A binder at this site on a bacterial thiamine-binding protein domain-containing protein faces a mixed surface. Charged side chains, many of them acidic, lie among small nonpolar patches. Covering those patches also strips water from nearby polar groups, which then need new partners.

Target sequence: MVLLEFSMFPLGKGESVSPYVARCLKIIDDSGLDYRLHAMGTVIEGEIAQVLAVLQQCLEELATDCDRIACSAKLDYRKGASGSLSGKVARVEQQLGRSLKKGV

Starting antibody Fv: VH: QVQLVQSGAEVKKPGASVKVSCKASGYEFKFTFLHWVRQAPGQGLEWMGYIMPRLGFTKYAQNFQDRVTMTRDTSISTAYMELSRLRSDDTAVYYCARLAIGYRRMTEPYWGQGTTVTVSS VL: DIVMSQSPSSLSASVGDRVTITCKSSQSLQSFFSDRDRLAWYQQKPGKSPKLLIYWASTRASGVPDRFSGSGSGTDFTLTISSLQPEDFATYYCQQLSSTATFGQGTKLEIK

Predicted complex (target, then binder):
């Protein structure tokens, strides 16, 4: 399993990129892969081929009507079973001895 | 409205191949993984693999790796599963299915009506 | 491939009984984002396609009666029918929903 975090938006399309982000989110949601939207992009969980295929689909979708597209992507590969997000946060809070702010 | 409509029943001899079609409508065919699952008479559901229609990427279950080919034609929203070197124990109902879970909602599974493949001498 | 093992393979019970079916996976099915597990339970009646009962290990699908419940986490999961009804005669399957969609071998529930 792998986590793919990415943000993707057109350059030179004026003030609002929200319609373009929404087109990508539809692709992500329709893929059936588990994901989370956050302020700076989206994180997707899947097999290597699945997450890369979603990334490629998003790029191809925007390329139909955008001349220039920016994308930042980060991958975290983990062999076998992986921990959970809340488990990672809980371990950090135990080490610090206090609650942390969570979410966006 | 999502629909998965499969090709009709097939009767084959051992050693032959069968190709089952699955025509999708009511959703974005090219963006959604499509799975193939079979069920022999009186037996359980057996996952065969998936195809990602836009790019044609496939993953096959280990038991089928050397005999199955999954393809698609995105221009007619149709997926295909071909099983070669048929044996009598390949007699089963073959389903195409959309199976997924998304963050915002459970993506409801949709199953084709099934295609009966009978392999007999 | 992730292997899914169900127990028992068949079960006979009377209307009103409480029944349990277990499912084990060869790998943890825990979701990174939600601490929920990528496990579903299906009901299949003869001649019909499978019907979703439970997803995320414990969430009932729309229209599924309260007597159906799912529990467990990680690799060990249980489907419980708290008061068996005549219409619950069927075969039940667990399925992992991670990157692939493998099934348990099924549990045939027969009503006496």
């Amino acid at each position: 399993m792998v986590l793919l975090e990415f943000s993707m938006f057109p350059l030179g399309k004026g003030e609002s990129v929200s319609p373009y982000v929404a087109r990508c989110l539809k692709i992500i949601d329709d893929s059936g892969l588990d994901y989370r939207l956050h302020a700076m992009g989206t994180v997707i969980e899947g097999e290597i081929a699945q997450v890369l295929a979603v990334l490629q689909q998003c790029l191809e979708e925007l390329a139909t009507d955008c001349d220039r597209i920016a994308c930042s992507a980060k991958l975290d590969y983990r062999k076998g079973a992986s921990g959970s997000l809340s488990g990672k946060v809980a371990r950090v809070e135990q080490q610090l001895g206090r609650s942390l702010k969570k979410g966006v | 409205q999502v629909q998965l409509v499969q090709s009709g029943a097939e009767v084959k001899k051992p050693g032959a191949s069968v190709k089952v079609s699955c025509k999708a409508s009511g959703y974005e065919f090219k963006f959604t993984f499509l799975h193939w699952v079979r069920q022999a008479p009186g037996q359980g559901l057996e996952w065969m693999g998936y195809i990602m229609p836009r790019l044609g990427f496939t993953k096959y279950a280990q038991n089928f790796q050397d005999r199955v080919t999954m393809t698609r034609d995105t221009s007619i929203s149709t997926a295909y599963m071909e099983l070669s070197r048929l044996r009598s124990d390949d007699t089963a109902v073959y389903y195409c299915a959309r199976l997924a879970i998304g963050y915002r909602r459970m993506t409801e599974p949709y199953w084709g009506q099934g295609t009966t493949v009978t392999v007999s001498s | 491939d992730i292997v899914m093992s169900q127990s028992p393979s068949s079960l006979s019970a009377s209307v009103g009984d409480r029944v349990t079916i277990t499912c084990k996976s060869s790998q943890s099915l825990q979701s990174f984002f939600s601490d929920r597990d990528r496990l579903a339970w299906y009901q299949q009646k003869p001649g019909k396609s499978p019907k979703l009962l439970i997803y995320w290990a414990s969430t009932r699908a729309s229209g599924v009666p309260d007597r159906f419940s799912g529990s467990g986490s990680g690799t060990d999961f249980t489907l419980t029918i708290s008061s068996l009804q005549p219409e619950d005669f069927a075969t039940y399957y667990c399925q992992q929903l991670s990157s692939t969609a493998t099934f348990g071998q099924g549990t045939k529930l027969e009503i006496k």

All structures and outcomes here are computed rather than measured, with each effect judged by comparing modelled interfaces. Numbering is sequential along each chain. Binder residues carry VH or VL, and all others belong to the target. Each candidate is built on the current lead, initially the starting design, and compared with it.

## Candidate 1

VL Ser99, in CDR-L3, hydrogen-bonds to Glu47 and, through its backbone, to Gln50. What does VL Ser99Arg do?

Result: Predicted affinity holds about level. Arginine keeps the backbone bond and rests against Met1 and Glu47, but forms no salt bridge, which may explain why its charge adds nothing.

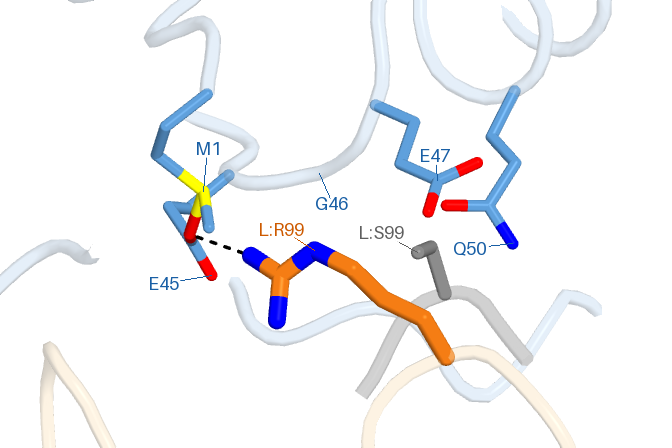
VL Ser99Arg, with the old side chain gray, the new one orange, and target residues including Met1, Glu47 and Gln50 blue. Each close-up shows one of several predicted models, with close polar atoms joined by dashes; the text follows the consensus of the predictions, so the two can differ.

## Candidate 2

Does VL Ser99Thr, which keeps a hydroxyl at this contact with Glu47 and Gln50, make a difference?

Result: There is little change in predicted affinity. Threonine contacts Met1 and Glu47 without serine's hydrogen bonds, apparently an even trade.

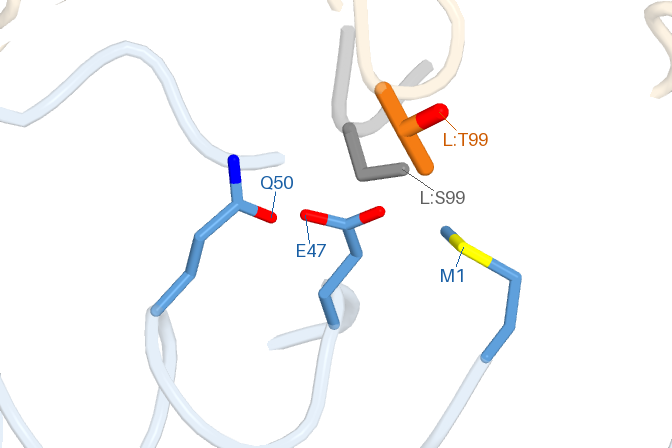
VL Ser99Thr beside Met1, Glu47 and Gln50.

## Candidate 3

VH Leu55, in CDR-H2, lies against Ala53 and Gln56 on a target helix. How does VH Leu55Asp fare?

Result: Predicted affinity falls. The binder cannot be placed reliably, so its new contacts are unknown. A carboxylate is probably costly to bury where leucine supplies nonpolar surface.

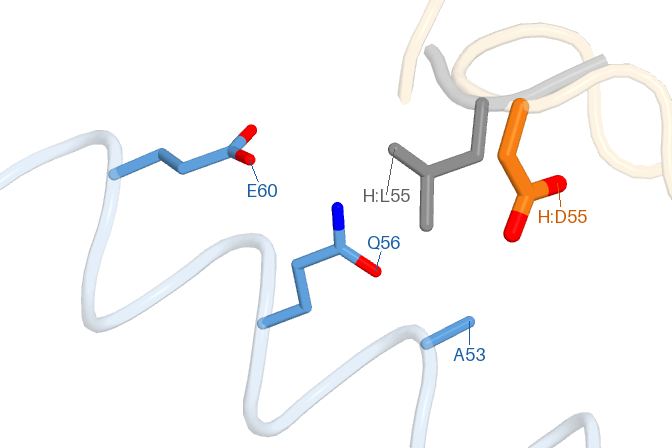
VH Leu55Asp with Ala53, Gln56 and Glu60.

## Candidate 4

VH Phe31, in CDR-H1, covers Ile27, while VL Ser98, in CDR-L3, grazes Met1. What follows from combining VH Phe31Ser and VL Ser98Phe?

Result: The pair leaves predicted affinity about the same. VH Ser31 only skims Asp30 and target Ser31, while VL Phe98 settles against Met1 and Ala81. A loss and a gain may cancel, though neither is tested alone.

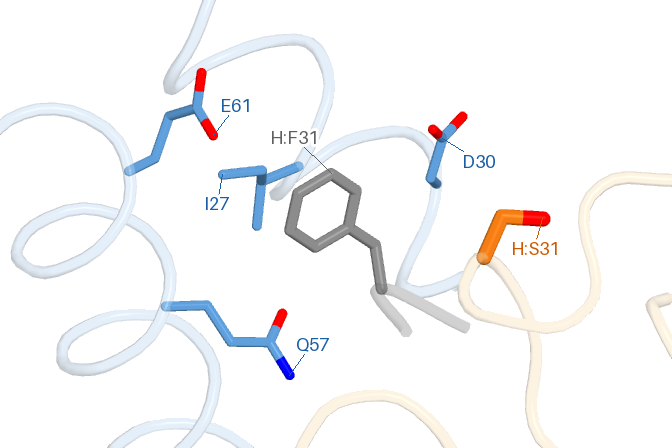
VH Phe31Ser with Ile27, Asp30, Gln57 and Glu61.

## Candidate 5

VH Phe33, in CDR-H1, contacts the target's Ser31 and Gln50. What happens with the smaller, more polar ring of VH Phe33His?

Result: Predicted affinity hardly moves. Histidine retains only slight contact with target Ser31, but new CDR-H3 contacts with Leu33, Asp34 and the Tyr35 backbone may compensate.

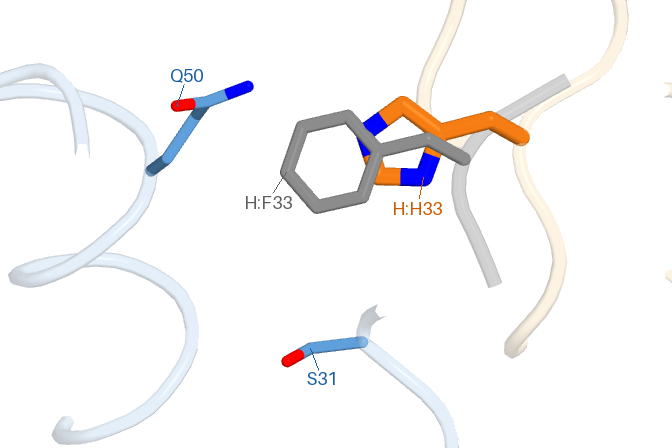
VH Phe33His beside the target's Ser31 and Gln50.

## Candidate 6

What if VH Phe33Gln removes the ring that meets target Ser31 and Gln50 altogether?

Result: Again, predicted affinity is steady. Glutamine hydrogen-bonds to the backbone of target Ser31, suggesting that a polar contact can stand in for aromatic packing here.

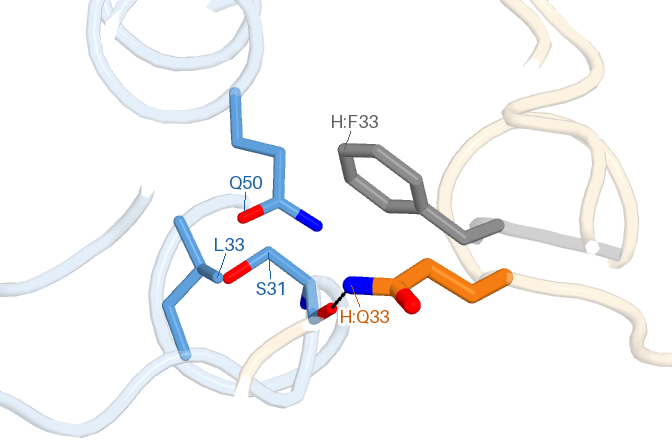
VH Phe33Gln with the target's Ser31, Leu33 and Gln50.

## Candidate 7

VH Lys30, in CDR-H1, brushes Gln57, and VH Met52, in CDR-H2, presses against it. How do VH Lys30Thr and VH Met52Asp perform together?

Result: Predicted affinity falls sharply, and no dependable binding arrangement emerges. Burying aspartate against the helix is a plausible cause, but the two mutations cannot be separated.

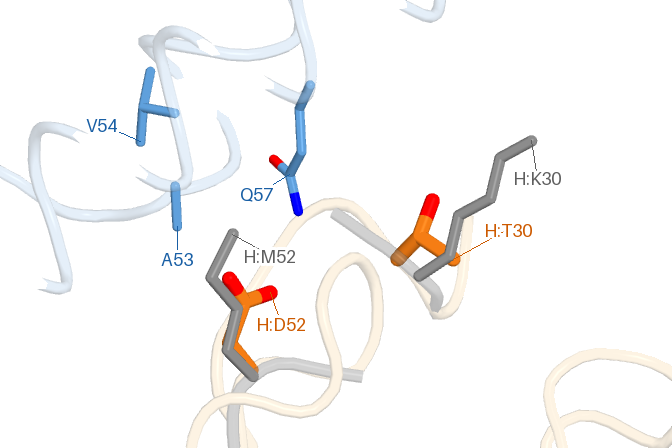
VH Met52Asp and VH Lys30Thr, laid onto the earlier design's pose, with Ala53, Val54 and Gln57.

## Candidate 8

VL Arg38, in CDR-L1, forms salt bridges with Asp34 and Glu45. What is the effect of VL Arg38Tyr?

Result: Predicted affinity rises, and this candidate becomes the current lead. Tyrosine hydrogen-bonds to both acids and packs against them, probably satisfying their polar groups while covering more surface. Nearby, VL Phe32 gains contact with Val2, although some other CDR-L1 contacts disappear.

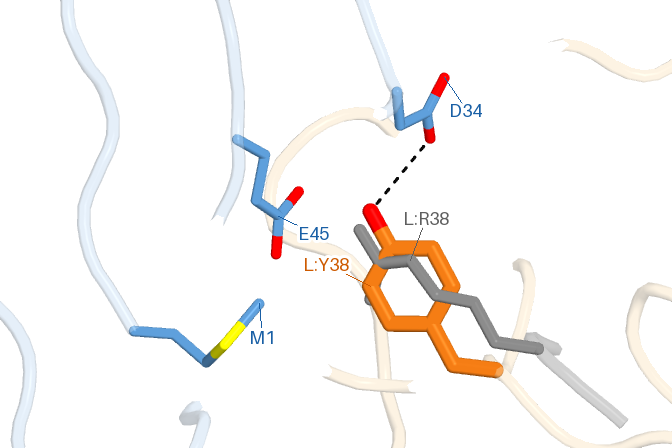
VL Arg38Tyr with Met1, Asp34 and Glu45.

## Candidate 9

VL Ser31, in CDR-L1, now hydrogen-bonds to Glu45. How does the interface respond to VL Ser31Lys?

Result: A large fall in predicted affinity follows, and the binder's placement becomes uncertain. Although its charge complements Glu45, lysine may be too long for the space serine occupies.

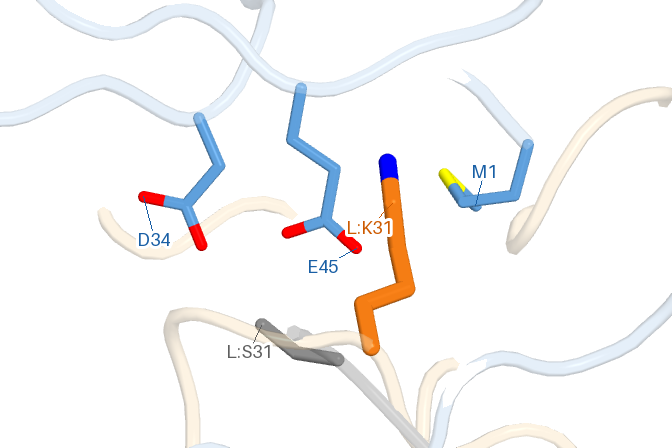
VL Ser31Lys with Met1, Asp34 and Glu45.

## Candidate 10

VL Ser99 still touches Glu47 and bonds through its backbone to Gln50. What comes of VL Ser99Asp?

Result: Predicted affinity falls. Aspartate makes only glancing contact with either residue. Since arginine and threonine are tolerated in the starting design, negative charge beside Glu47 is a likelier problem than size.

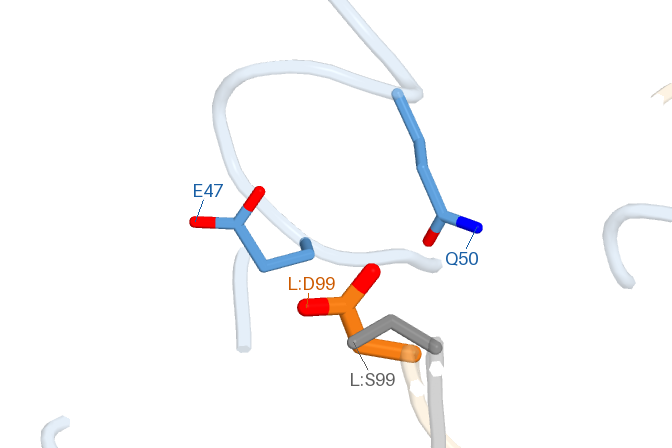
VL Ser99Asp beside Glu47 and Gln50.

## Candidate 11

VH Phe57, in CDR-H2, rests on Ala49. Does VH Phe57Leu matter?

Result: Predicted affinity rises, and the mutation joins VL Tyr38 in the current lead. Leucine rests on the same alanine, so the contacts alone do not explain the gain.

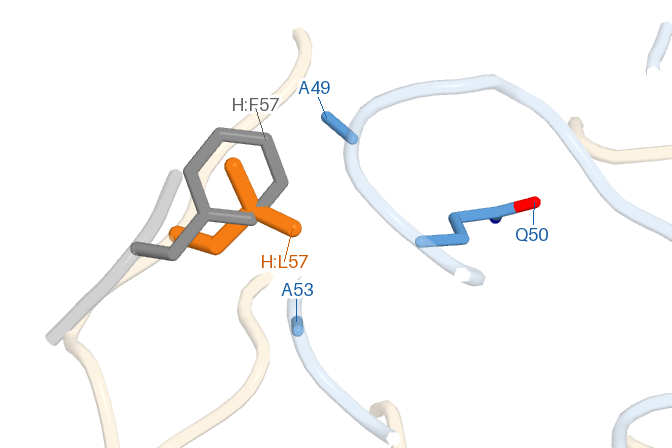
VH Phe57Leu with Ala49, Gln50 and Ala53.

## Candidate 12

VH Glu28, in CDR-H1, touches Lys26 and the like-charged Asp30. VH Arg104, in CDR-H3, has no consistent target partner. What do VH Glu28Thr and VH Arg104Ser do together?

Result: With both, predicted affinity rises, and both enter the current lead. VH Thr28 hydrogen-bonds to Lys26 and Asp30, and VH Ser104 to Asp29. The binder shifts, and VH Ile101 and VH Gly102 form backbone-to-backbone hydrogen bonds with Gly32. Reduced repulsion and the new bonds probably contribute, but neither mutation can take the credit alone.

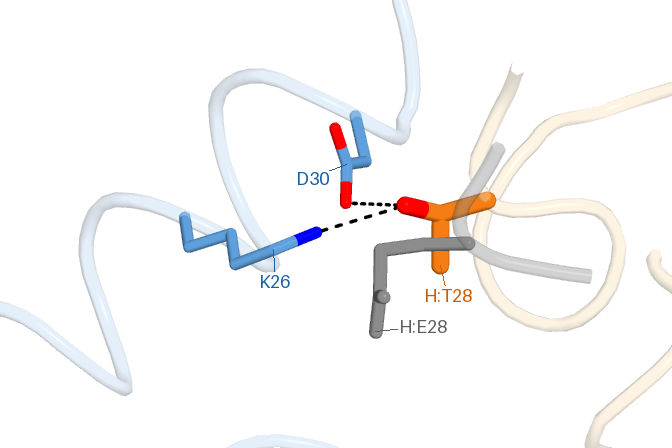
VH Glu28Thr beside Lys26 and Asp30.

## Candidate 13

VH Leu57 contacts Ala49, while VL Phe33, in CDR-L1, lies across Leu3, Arg36 and Val43 on the target's strands. How does VH Leu57Phe with VL Phe33Ser compare?

Result: Predicted affinity falls steeply, and the binder shifts. VH Phe57 still meets Ala49. VL Ser33 touches Leu3 and hydrogen-bonds to Glu45 but loses Arg36 and Val43. That lost packing probably adds to the cost of undoing candidate 11.

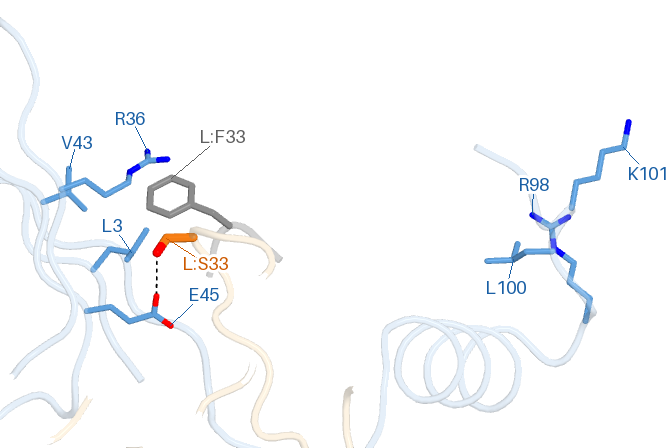
VL Phe33Ser with target residues including Leu3, Arg36, Val43 and Glu45.

## Candidate 14

What if VL Phe33Leu alone replaces the ring on Leu3, Arg36 and Val43?

Result: Predicted affinity is essentially unchanged, so the current lead stays. Leucine loses Leu3, keeps Arg36 and Val43, and adds Asp34, Tyr35 and Glu45. A sizeable nonpolar side chain seems sufficient, aromatic or not.

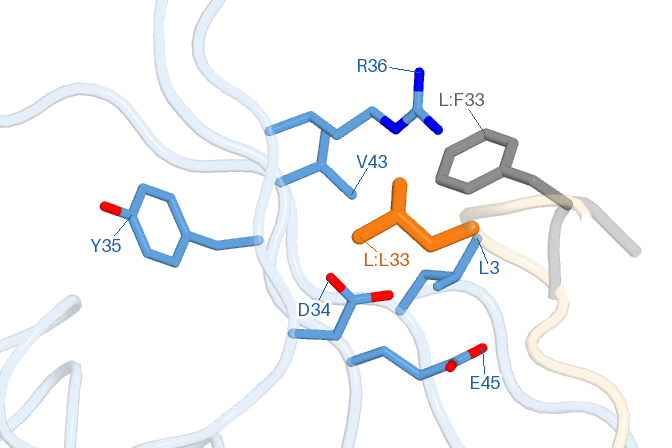
VL Phe33Leu, with the old binder laid onto the new pose, near residues including Leu3, Arg36 and Val43.

## Candidate 15

VH Ala100, in CDR-H3, sits against Gly32. What does the added bulk of VH Ala100Leu do?

Result: No clear change in predicted affinity appears, and alanine stays. Leucine reaches only Gly32, while VH Ile101 loses contact with Asp34. The extra carbons apparently find nothing more to cover.

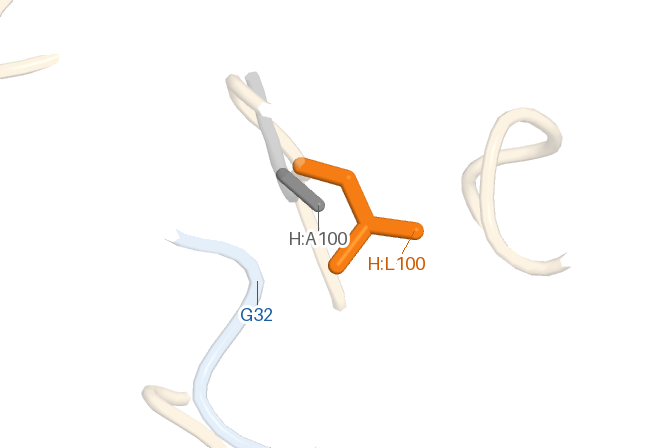
VH Ala100Leu beside Gly32.

## Candidate 16

VH Phe31 covers Ile27 and Asp30, and VL Tyr38 packs against and hydrogen-bonds to Asp34 and Glu45. What happens with VH Phe31Asn plus VL Tyr38Ser?

Result: Predicted affinity falls. VH Asn31 hydrogen-bonds to Asp30 but leaves Ile27, and VL Ser38 has no lasting target contact. The binder shifts, and VH Ile101 loses its bond to Gly32. Removing either ring could be responsible.

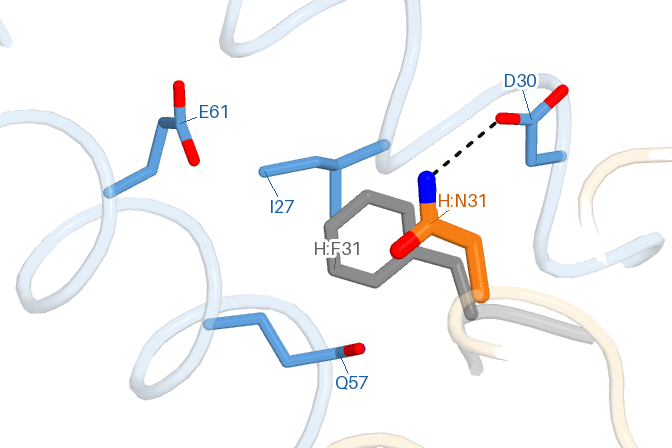
VH Phe31Asn with Ile27, Asp30, Gln57 and Glu61.

## Candidate 17

In the current lead, VL Ser31 only brushes Arg36 and Glu45. How does VL Ser31Asp fare?

Result: The mutation brings a fall in predicted affinity. Aspartate forms a salt bridge with Arg36 but sits close to Asp34 and Glu45, whose repulsion probably outweighs it. Together with the lysine outcome, this suggests a position suited to a small, neutral residue.

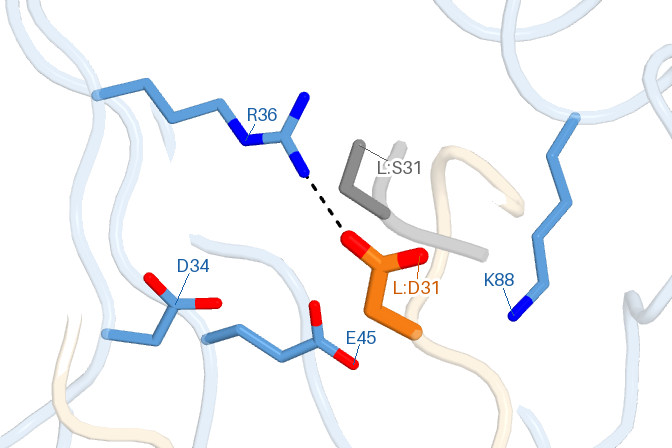
VL Ser31Asp with Asp34, Arg36, Glu45 and Lys88.

## What the predictions favor

The best design is candidate 12: VH: QVQLVQSGAEVKKPGASVKVSCKASGYTFKFTFLHWVRQAPGQGLEWMGYIMPRLGLTKYAQNFQDRVTMTRDTSISTAYMELSRLRSDDTAVYYCARLAIGYSRMTEPYWGQGTTVTVSS VL: DIVMSQSPSSLSASVGDRVTITCKSSQSLQSFFSDRDYLAWYQQKPGKSPKLLIYWASTRASGVPDRFSGSGSGTDFTLTISSLQPEDFATYYCQQLSSTATFGQGTKLEIK

It carries VL Arg38Tyr, VH Phe57Leu, VH Glu28Thr and VH Arg104Ser. Its predicted affinity is far above that of the starting design, and its interface is modelled with moderate confidence.

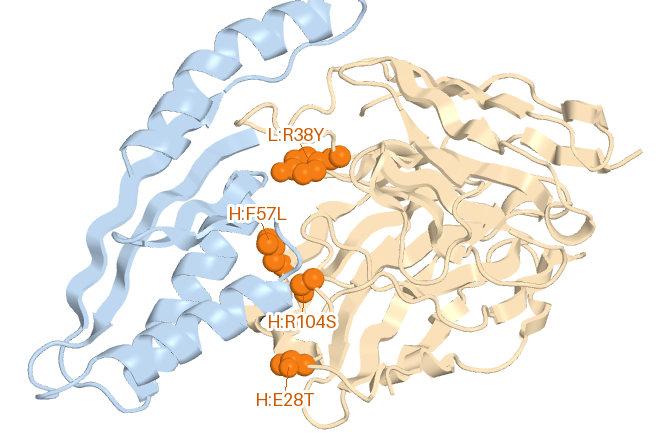
The whole final complex, with the target pale blue, the binder pale orange, and side chains that differ from the start as orange spheres.

Along the target's helices, the predictions favor nonpolar packing, with leucines at VH 55 and VH 57 over Ala53 and Ala49, and VH Met52 retained against Gln57. On the strands, VL Phe32 makes broad contact, though it is never varied, and VL 33 accepts phenylalanine or leucine.

Near several target acids, neutral hydrogen-bonding groups are favored: tyrosine at VL 38 for Asp34 and Glu45, and the pairing of VH Thr28 and VH Ser104 for Asp30 and Asp29. The CDR-H3 backbone adds bonds to Gly32. VH 33, VH 100 and VL 99 allow some variety without gain.

The predictions argue against aspartate at VH 55, VL 99 and possibly VH 52, against lysine or aspartate at VL 31, and probably against shrinking VL 33 or VL 38 to serine. On this acidic surface, they appear to reward fit and hydrogen bonding more than opposite charge alone.